Designing a minibinder for a Flavobacteriaceae YHS domain-containing protein

The target is a YHS domain-containing protein from Flavobacteriaceae, possibly just one domain of it: MISYNLQAQSINIKKVAIEGYDVVAYHKGQAIEGTNRLSVKIRDVFYHFSSIENKALFKKNPKKYLPKYGGFCAIGIAIYDGKYNIDPEDFLIDNGELYLFCPDQIDNWIADQENLKRKAEIEWLKMEEKETKK

The starting binder, our first working design, is: QPLELTKIERRVLQAHKTLKLMKERVERTGQPGRFDALDDDLLAFLERQKAKIEAGERVDPAEVRAKKAERRQRRRQQ

This is the structural model for those sequences.
């Protein structure tokens, strides 16, 4: 019943991607918090960076660094039919792509990675098709 | 006055909520094999940690790390 973050309070809360973690740093193998003093806004979402270099890299080619599945938990997309929030410390770079996971689910993904990735691609496409028809 | 939570405590509560929602979905949809005994064990651990938070006790980060390491090892043995 308490919905402080869903009602008028949304006016006071910035939408900060990945809890402020630096999306470029993940591609360098590191889960590092960025700073609000180094940020890029895309639509209504702020991306924070830990260095001027990472901010510049992101601005040049955002699609290169953005996570799969809109930044939602990959296993949630694959087999739980849902967009679950992630733990920013749980990540995987696979073939240049960033995958993020809800808490304690990354080991389940690694244990069945080929199958779960295939399922996630199918389910994500379905979700994107629904959003396109709005 | 609300309890000020540490980062690990916020993660414990987030993980508990996530696993509980996942378990409830599996039970509702009847898809066996997607939430197994290792997941149930983790959920029970998180429930105990959540109870500590509710009682005003601190969650020990080392205990949480040890649990995650144990779970990782057991998952790989399957």
């Amino acid at each position: 019943m308490i919905s402080y973050n869903l009602q008028a309070q949304s006016i006071n809360i910035k939408k900060v991607a990945i809890e402020g973690y630096d999306v470029v740093a993940y591609h360098k193998g590191q889960a590092i918090e960025g700073t609000n003093r180094l940020s890029v806004k895309i639509r209504d979402v702020f991306y924070h960076f830990s260095s001027i270099e990472n901010k510049a890299l992101f601005k040049k080619n955002p699609k290169k660094y953005l996570p799969k599945y809109g930044g939602f938990c990959a296993i949630g997309i694959a087999i739980y039919d849902g967009k679950y929030n992630i733990d920013p410390e749980d990540f995987l770079i696979d073939n240049g792509e960033l995958y993020l996971f809800c808490p304690d689910q990354i080991d389940n993904w690694i244990a069945d990675q080929e199958n779960l990735k295939r399922k996630a691609e199918i389910e994500w496409l379905k979700m994107e098709e629904k959003e396109t028809k709005k | 006055q609300p309890l000020e939570l540490t980062k690990i405590e916020r993660r414990v509560l987030q993980a508990h909520k996530t696993l509980k929602l996942m378990k409830e979905r599996v039970e509702r949809t009847g898809q066996p094999g997607r939430f197994d005994a290792l997941d149930d064990d983790l959920l029970a651990f998180l429930e105990r940690q959540k109870a500590k938070i509710e009682a005003g006790e601190r969650v020990d980060p080392a205990e949480v790390r040890a649990k995650k390491a144990e779970r990782r090892q057991r998952r790989r043995q399957q």

Nothing here is measured: every structure and outcome is a computed prediction.

Q: Would R71Q/R72F compromise the binder's hold on the target?

A: Yes, the predicted hold weakens, so the starting design stays. On the binder's third helix, Q71 loses arginine's hydrogen bond to the backbone of target D104. F72 still rests against target D107 but cannot form the old salt bridge. Removing positive charge beside these acidic residues is a plausible cause.

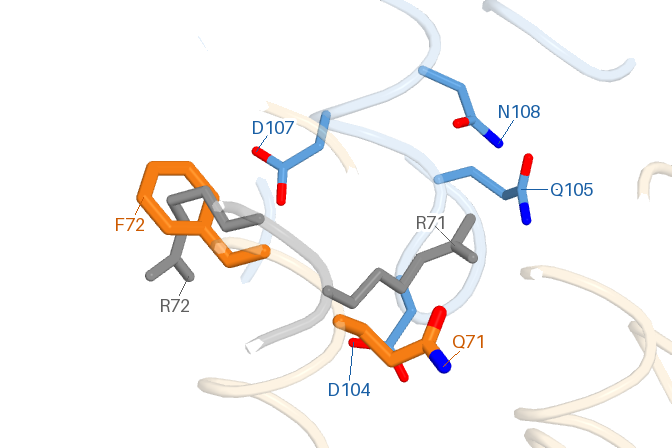
R71Q/R72F near target D104 and D107, with old side chains gray, new ones orange and target residues blue. Here and below, any dashes link polar atoms that lie close in one sampled model; the text counts only contacts that most of the models share.

Q: What does A15T/T18I/R34K do to binding?

A: It impairs predicted binding and is dropped. On the binder's first helix, T15 still meets target P103, while I18 trades target C102 for N85 and P103. The binder's loop residue K34 reaches target N108 and D112 but loses the backbone hydrogen bond to target Y80. Binder R11, Q14 and R25 also lose polar contacts, suggesting a widespread disturbance.

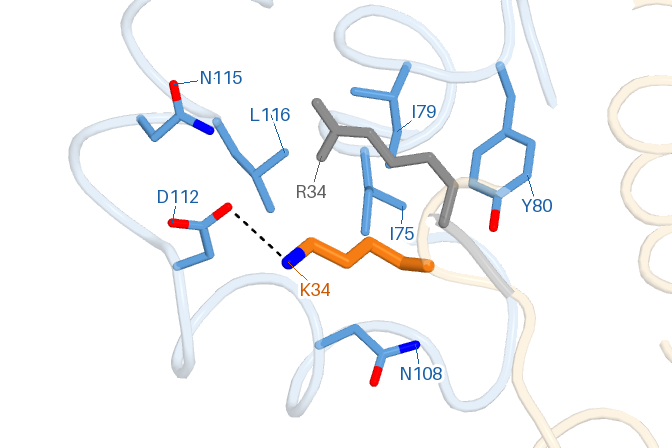
R34K beside target I79, Y80, N108 and D112.

Q: Is L19E/L21Y an upgrade over the working design?

A: No, it is a large predicted downgrade. Binder L21 lies against target Y84 beforehand, and L19 only grazes target P103 and Q105. The mutant cannot be placed reliably, so contacts cannot tell us whether the new charge or the larger ring is responsible.

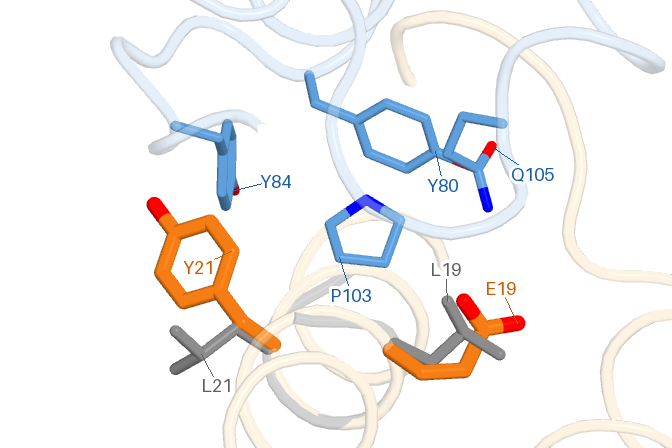
L19E/L21Y laid onto the working design's pose, near target Y84, P103 and Q105.

Q: Would Q14N/R25Y/R34I help or hurt the interaction?

A: It is predicted to help, and becomes the working design. Binder I34 keeps the backbone hydrogen bond to target Y80 and now nestles against that residue as well as target I79. Binder Y25 stays against target Y80 and D81 without arginine's polar bonds, while the shorter N14 loses the hydrogen bond to target I86. The binder shifts, moving its K68 from target D104 to D87 and D90. Hydrophobic packing around target Y80 may outweigh the losses, though no mutation is tested alone.

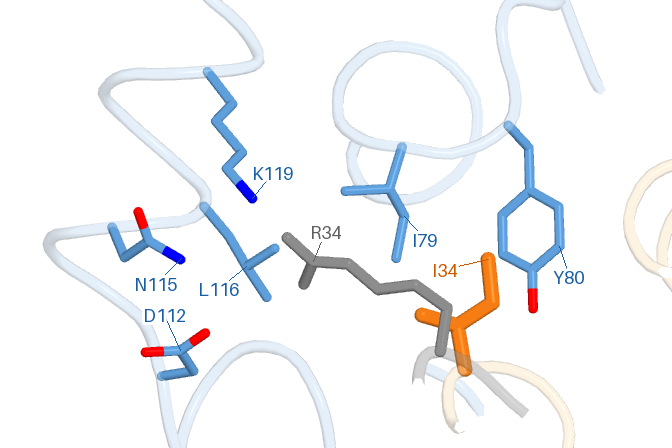
R34I beside target I79 and Y80.

Q: Is V26M/I34L likely to loosen the binder's grip?

A: Yes, the modelled grip loosens, so V26 and I34 stay. Binder M26 loses valine's faint contact with target Y80, while L34 keeps isoleucine's partners. Elsewhere, binder K68 loses its salt bridge to target D90. The local contacts explain little.

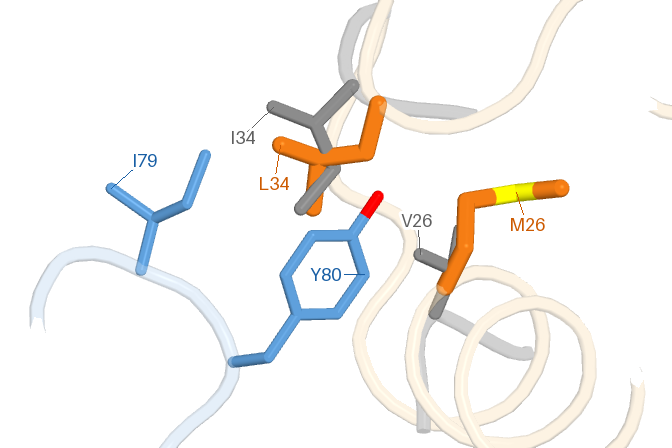
V26M/I34L beside target I79 and Y80.

Q: How does A15V/M22Y affect binding?

A: It severely impairs predicted binding. In the working design, A15 sits against target P103, and M22 fits among target Y80, Y84, C102 and Q105. No dependable bound arrangement emerges for the mutant. Both replacements are bulkier and tyrosine adds a polar hydroxyl, so either could fit poorly.

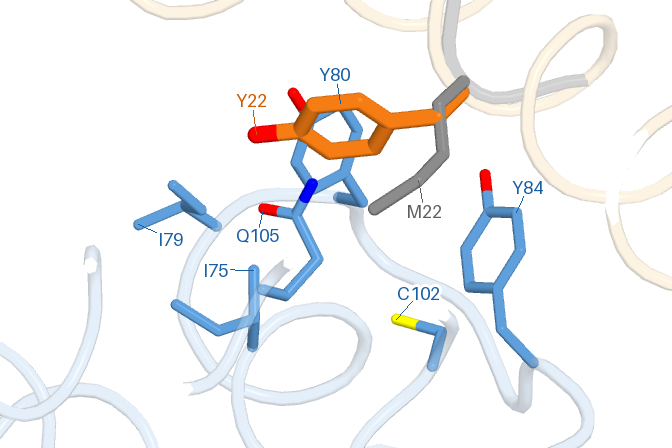
M22Y laid onto the working design's pose, among target Y80, Y84, C102 and Q105.

Q: Does A15V/F35Y improve on the working design?

A: No, it is a predicted step down. Binder V15 retains target P103, and Y35 skims target Y80 as phenylalanine does. Binder R71 stops packing against target D104, but the cause of the decline is unclear. Since A15V can dock here, M22Y probably contributes to the previous design's larger loss.

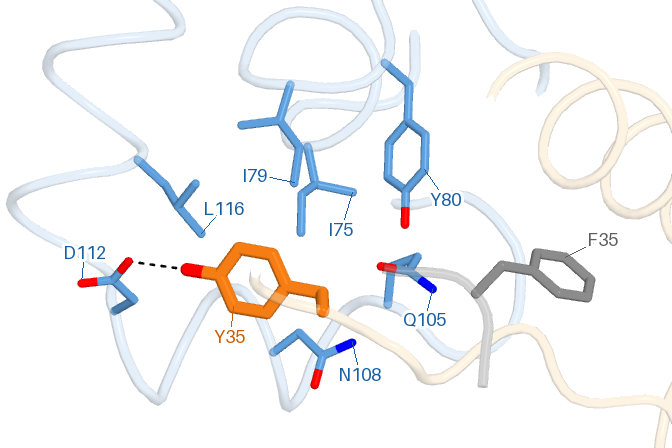
F35Y near target Y80 and Q105, with the old binder laid onto the new pose.

Q: Does M22F/R71N help or hurt?

A: Neither, really: predicted binding is about the same, and the working design stays. Binder F22 keeps all of methionine's partners, while N71 gives up a salt bridge and most contact with target D104. A ring apparently fits at position 22, hinting that tyrosine's difficulty is its hydroxyl, which is costly to bury.

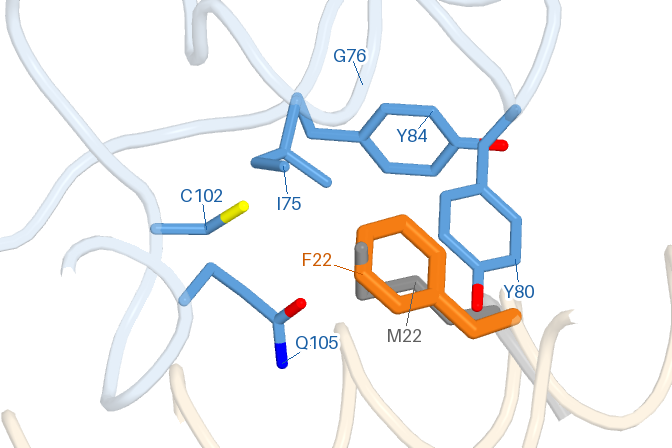
M22F among target Y80, Y84, C102 and Q105.

Q: Would R72M/R75G weaken the hold on the target?

A: Yes, a weaker hold is expected. Binder M72 firms up a marginal contact with target I106, but G75 loses arginine's hydrogen bond to target N108 and most of its packing there and on target D107. That lost reach, along with glycine's tendency to destabilize helices, may explain the result.

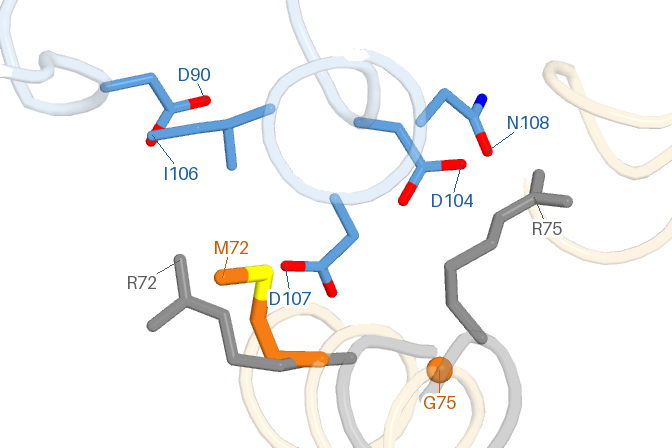
R72M/R75G near target I106, D107 and N108.

Q: What effect does F35M/D41E have on binding?

A: It enhances predicted binding and is carried forward. Binder M35 loses phenylalanine's light touch on target Y80, and position 41 has no lasting target contact before or after. The benefit may be indirect: binder N14 now meets target N85 and hydrogen bonds to the backbone of target I86, although some packing is lost elsewhere.

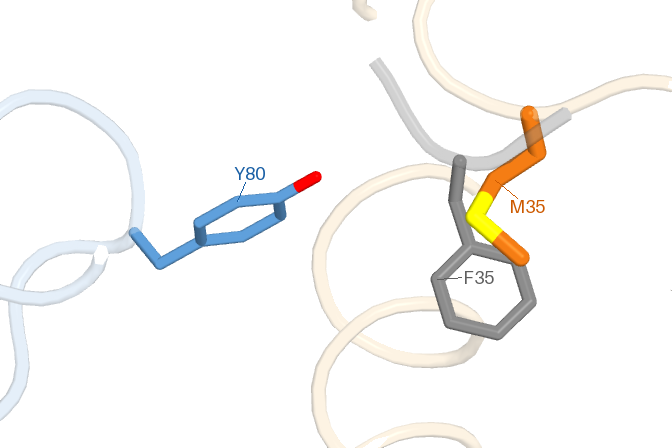
F35M near target Y80.

Q: Is R72T/R75A an upgrade?

A: No, predicted binding falls sharply. In the working design, R72 and R75 now form salt bridges with target D107 and D104, respectively. The short, neutral replacements form neither. Binder R71 gains contacts with target D104, apparently too little compensation for the charge removed from this acidic patch.

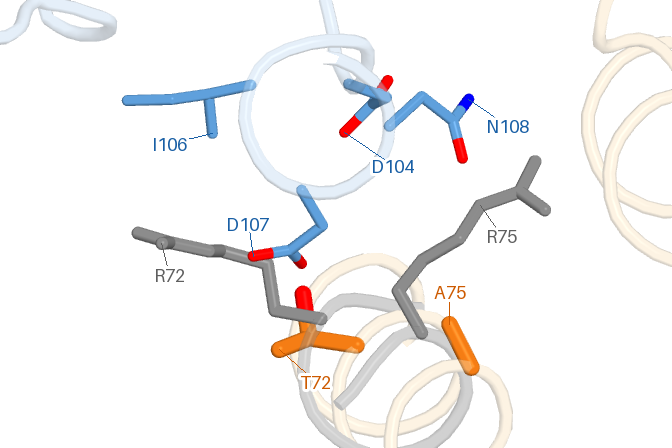
R72T/R75A near target D104 and D107.

Q: Would M35F/L42Y aid or hinder the interaction?

A: It is predicted to hinder it. Binder Y42 keeps leucine's contact with target D104 and adds a hydrogen bond, while F35 again brushes target Y80. However, binder N14 loses its packing against target N85, and binder K68 its salt bridge to target D90. Reversing F35M may undo the earlier gain; an extra hydrogen bond guarantees nothing.

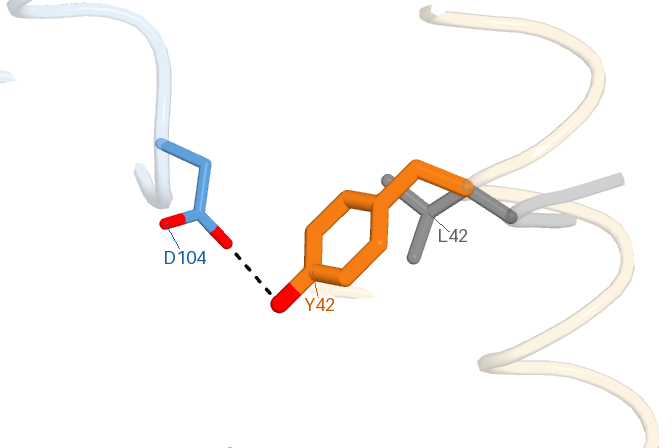
L42Y beside target D104.

Q: Is R11H/R71T likely to compromise the hold?

A: Unlikely; the computed hold is about the same, and the working design stays. Binder H11 rests against target D87 without arginine's salt bridges to target E19 and D87, and T71 loses the bridge to target D104. The binder shifts, and new first-helix packing against target Y84, C102 and P103 may compensate.

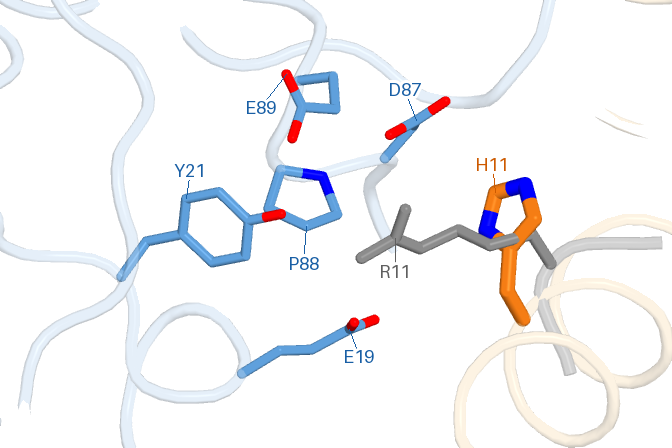
R11H near target E19, D87 and P88.

Q: What does M22P/K68H do to binding?

A: It greatly impairs predicted binding. Binder P22 keeps target Y80 and Q105 but loses target Y84, while H68 loses the salt bridges to target D87 and D90. The pose also shifts. Proline lacks the backbone NH that a helix relies on, so distortion and lost charge could both contribute.

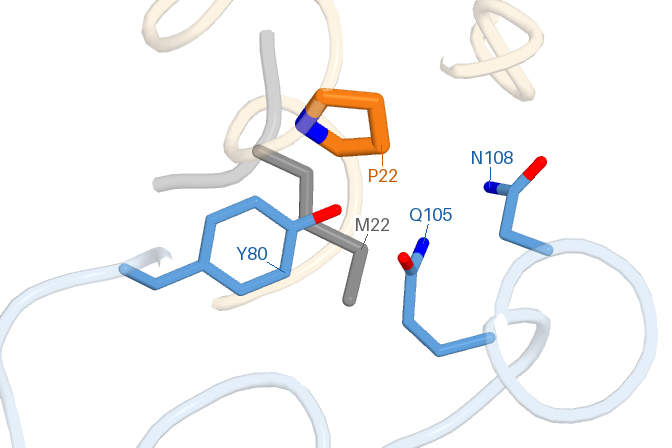
M22P near target Y80 and Q105, with the old binder laid onto the new pose.

Q: Is V26E/Q31R an upgrade over the working design?

A: Yes, it is a predicted upgrade and becomes the working design. Where valine scarcely reaches target Y80, binder E26 lies against it and forms a hydrogen bond, plausibly because the longer carboxylate side chain suits tyrosine's hydroxyl. Binder R31 loses a faint contact with target I79, though it could help indirectly. Binder K7 and R11 also gain hydrogen bonds to target Y21, as binder N14 does to target N85.

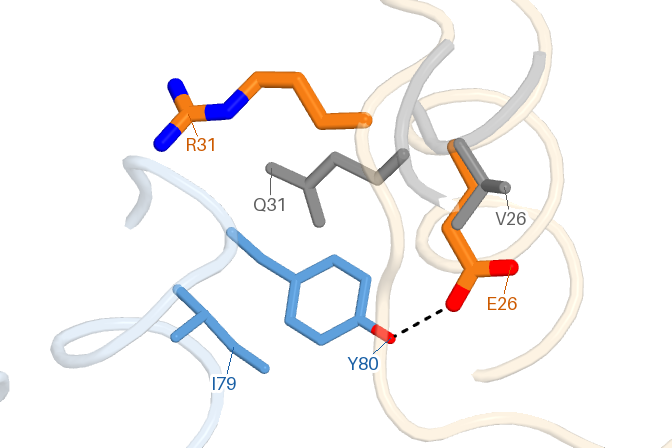
V26E/Q31R beside target I79 and Y80.

Q: Would L21A/M35L/D39H help or hurt the interaction?

A: It is predicted to hurt, and is dropped. Binder A21 still meets target Y84 and position 35 remains peripheral, but H39 loses aspartate's hydrogen bond to target Q105. The binder shifts, and its K7 and R11 lose contacts with target Y21, D87 and P88. These scattered losses may add up.

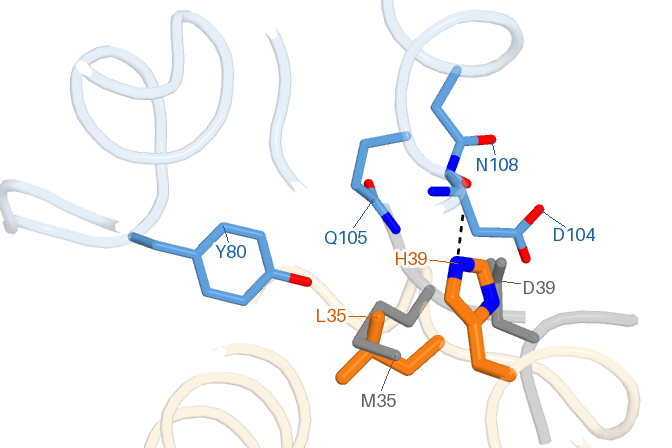
M35L/D39H near target Y80, D104 and Q105.

The best design carries Q14N/R25Y/V26E/Q31R/R34I/F35M/D41E. It is predicted to bind far better than the start, with a confidently modelled interface. Its sequence is: QPLELTKIERRVLNAHKTLKLMKEYEERTGRPGIMDALDDELLAFLERQKAKIEAGERVDPAEVRAKKAERRQRRRQQ

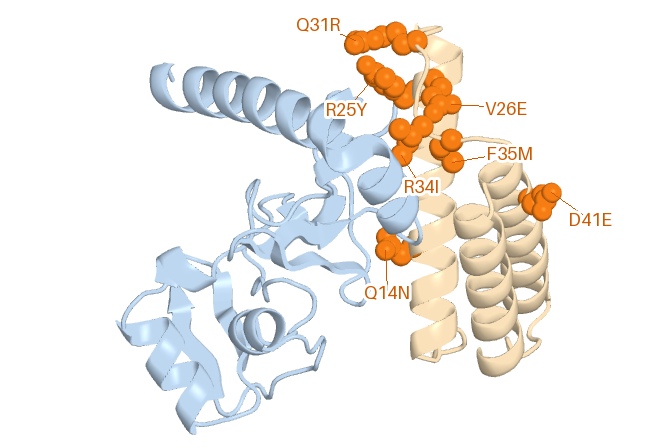
The final complex, with the target pale blue, the binder pale orange and side chains that differ from the start as orange spheres.

The predictions favor a binder that covers target I79, Y80 and Y84 with largely hydrophobic side chains: leucine at binder position 21, methionine or phenylalanine at 22, tyrosine at 25 and isoleucine at 34. Small binder residues A15 and T18 fit against target P103. Hydrogen bonds surround this packing, from binder N14 to target N85 and I86, binder E26 to target Y80, and binder D39 to target Q105.

They also favor long, positive side chains at binder positions 68, 72 and 75, near the target's aspartates, whereas binder R11 and R71 appear more replaceable. Because the mutations come in groups, each preference is an inference. On that evidence, avoid stripping the binder of R72 and R75, placing proline or tyrosine at 22, or combining glutamate at 19 with tyrosine at 21.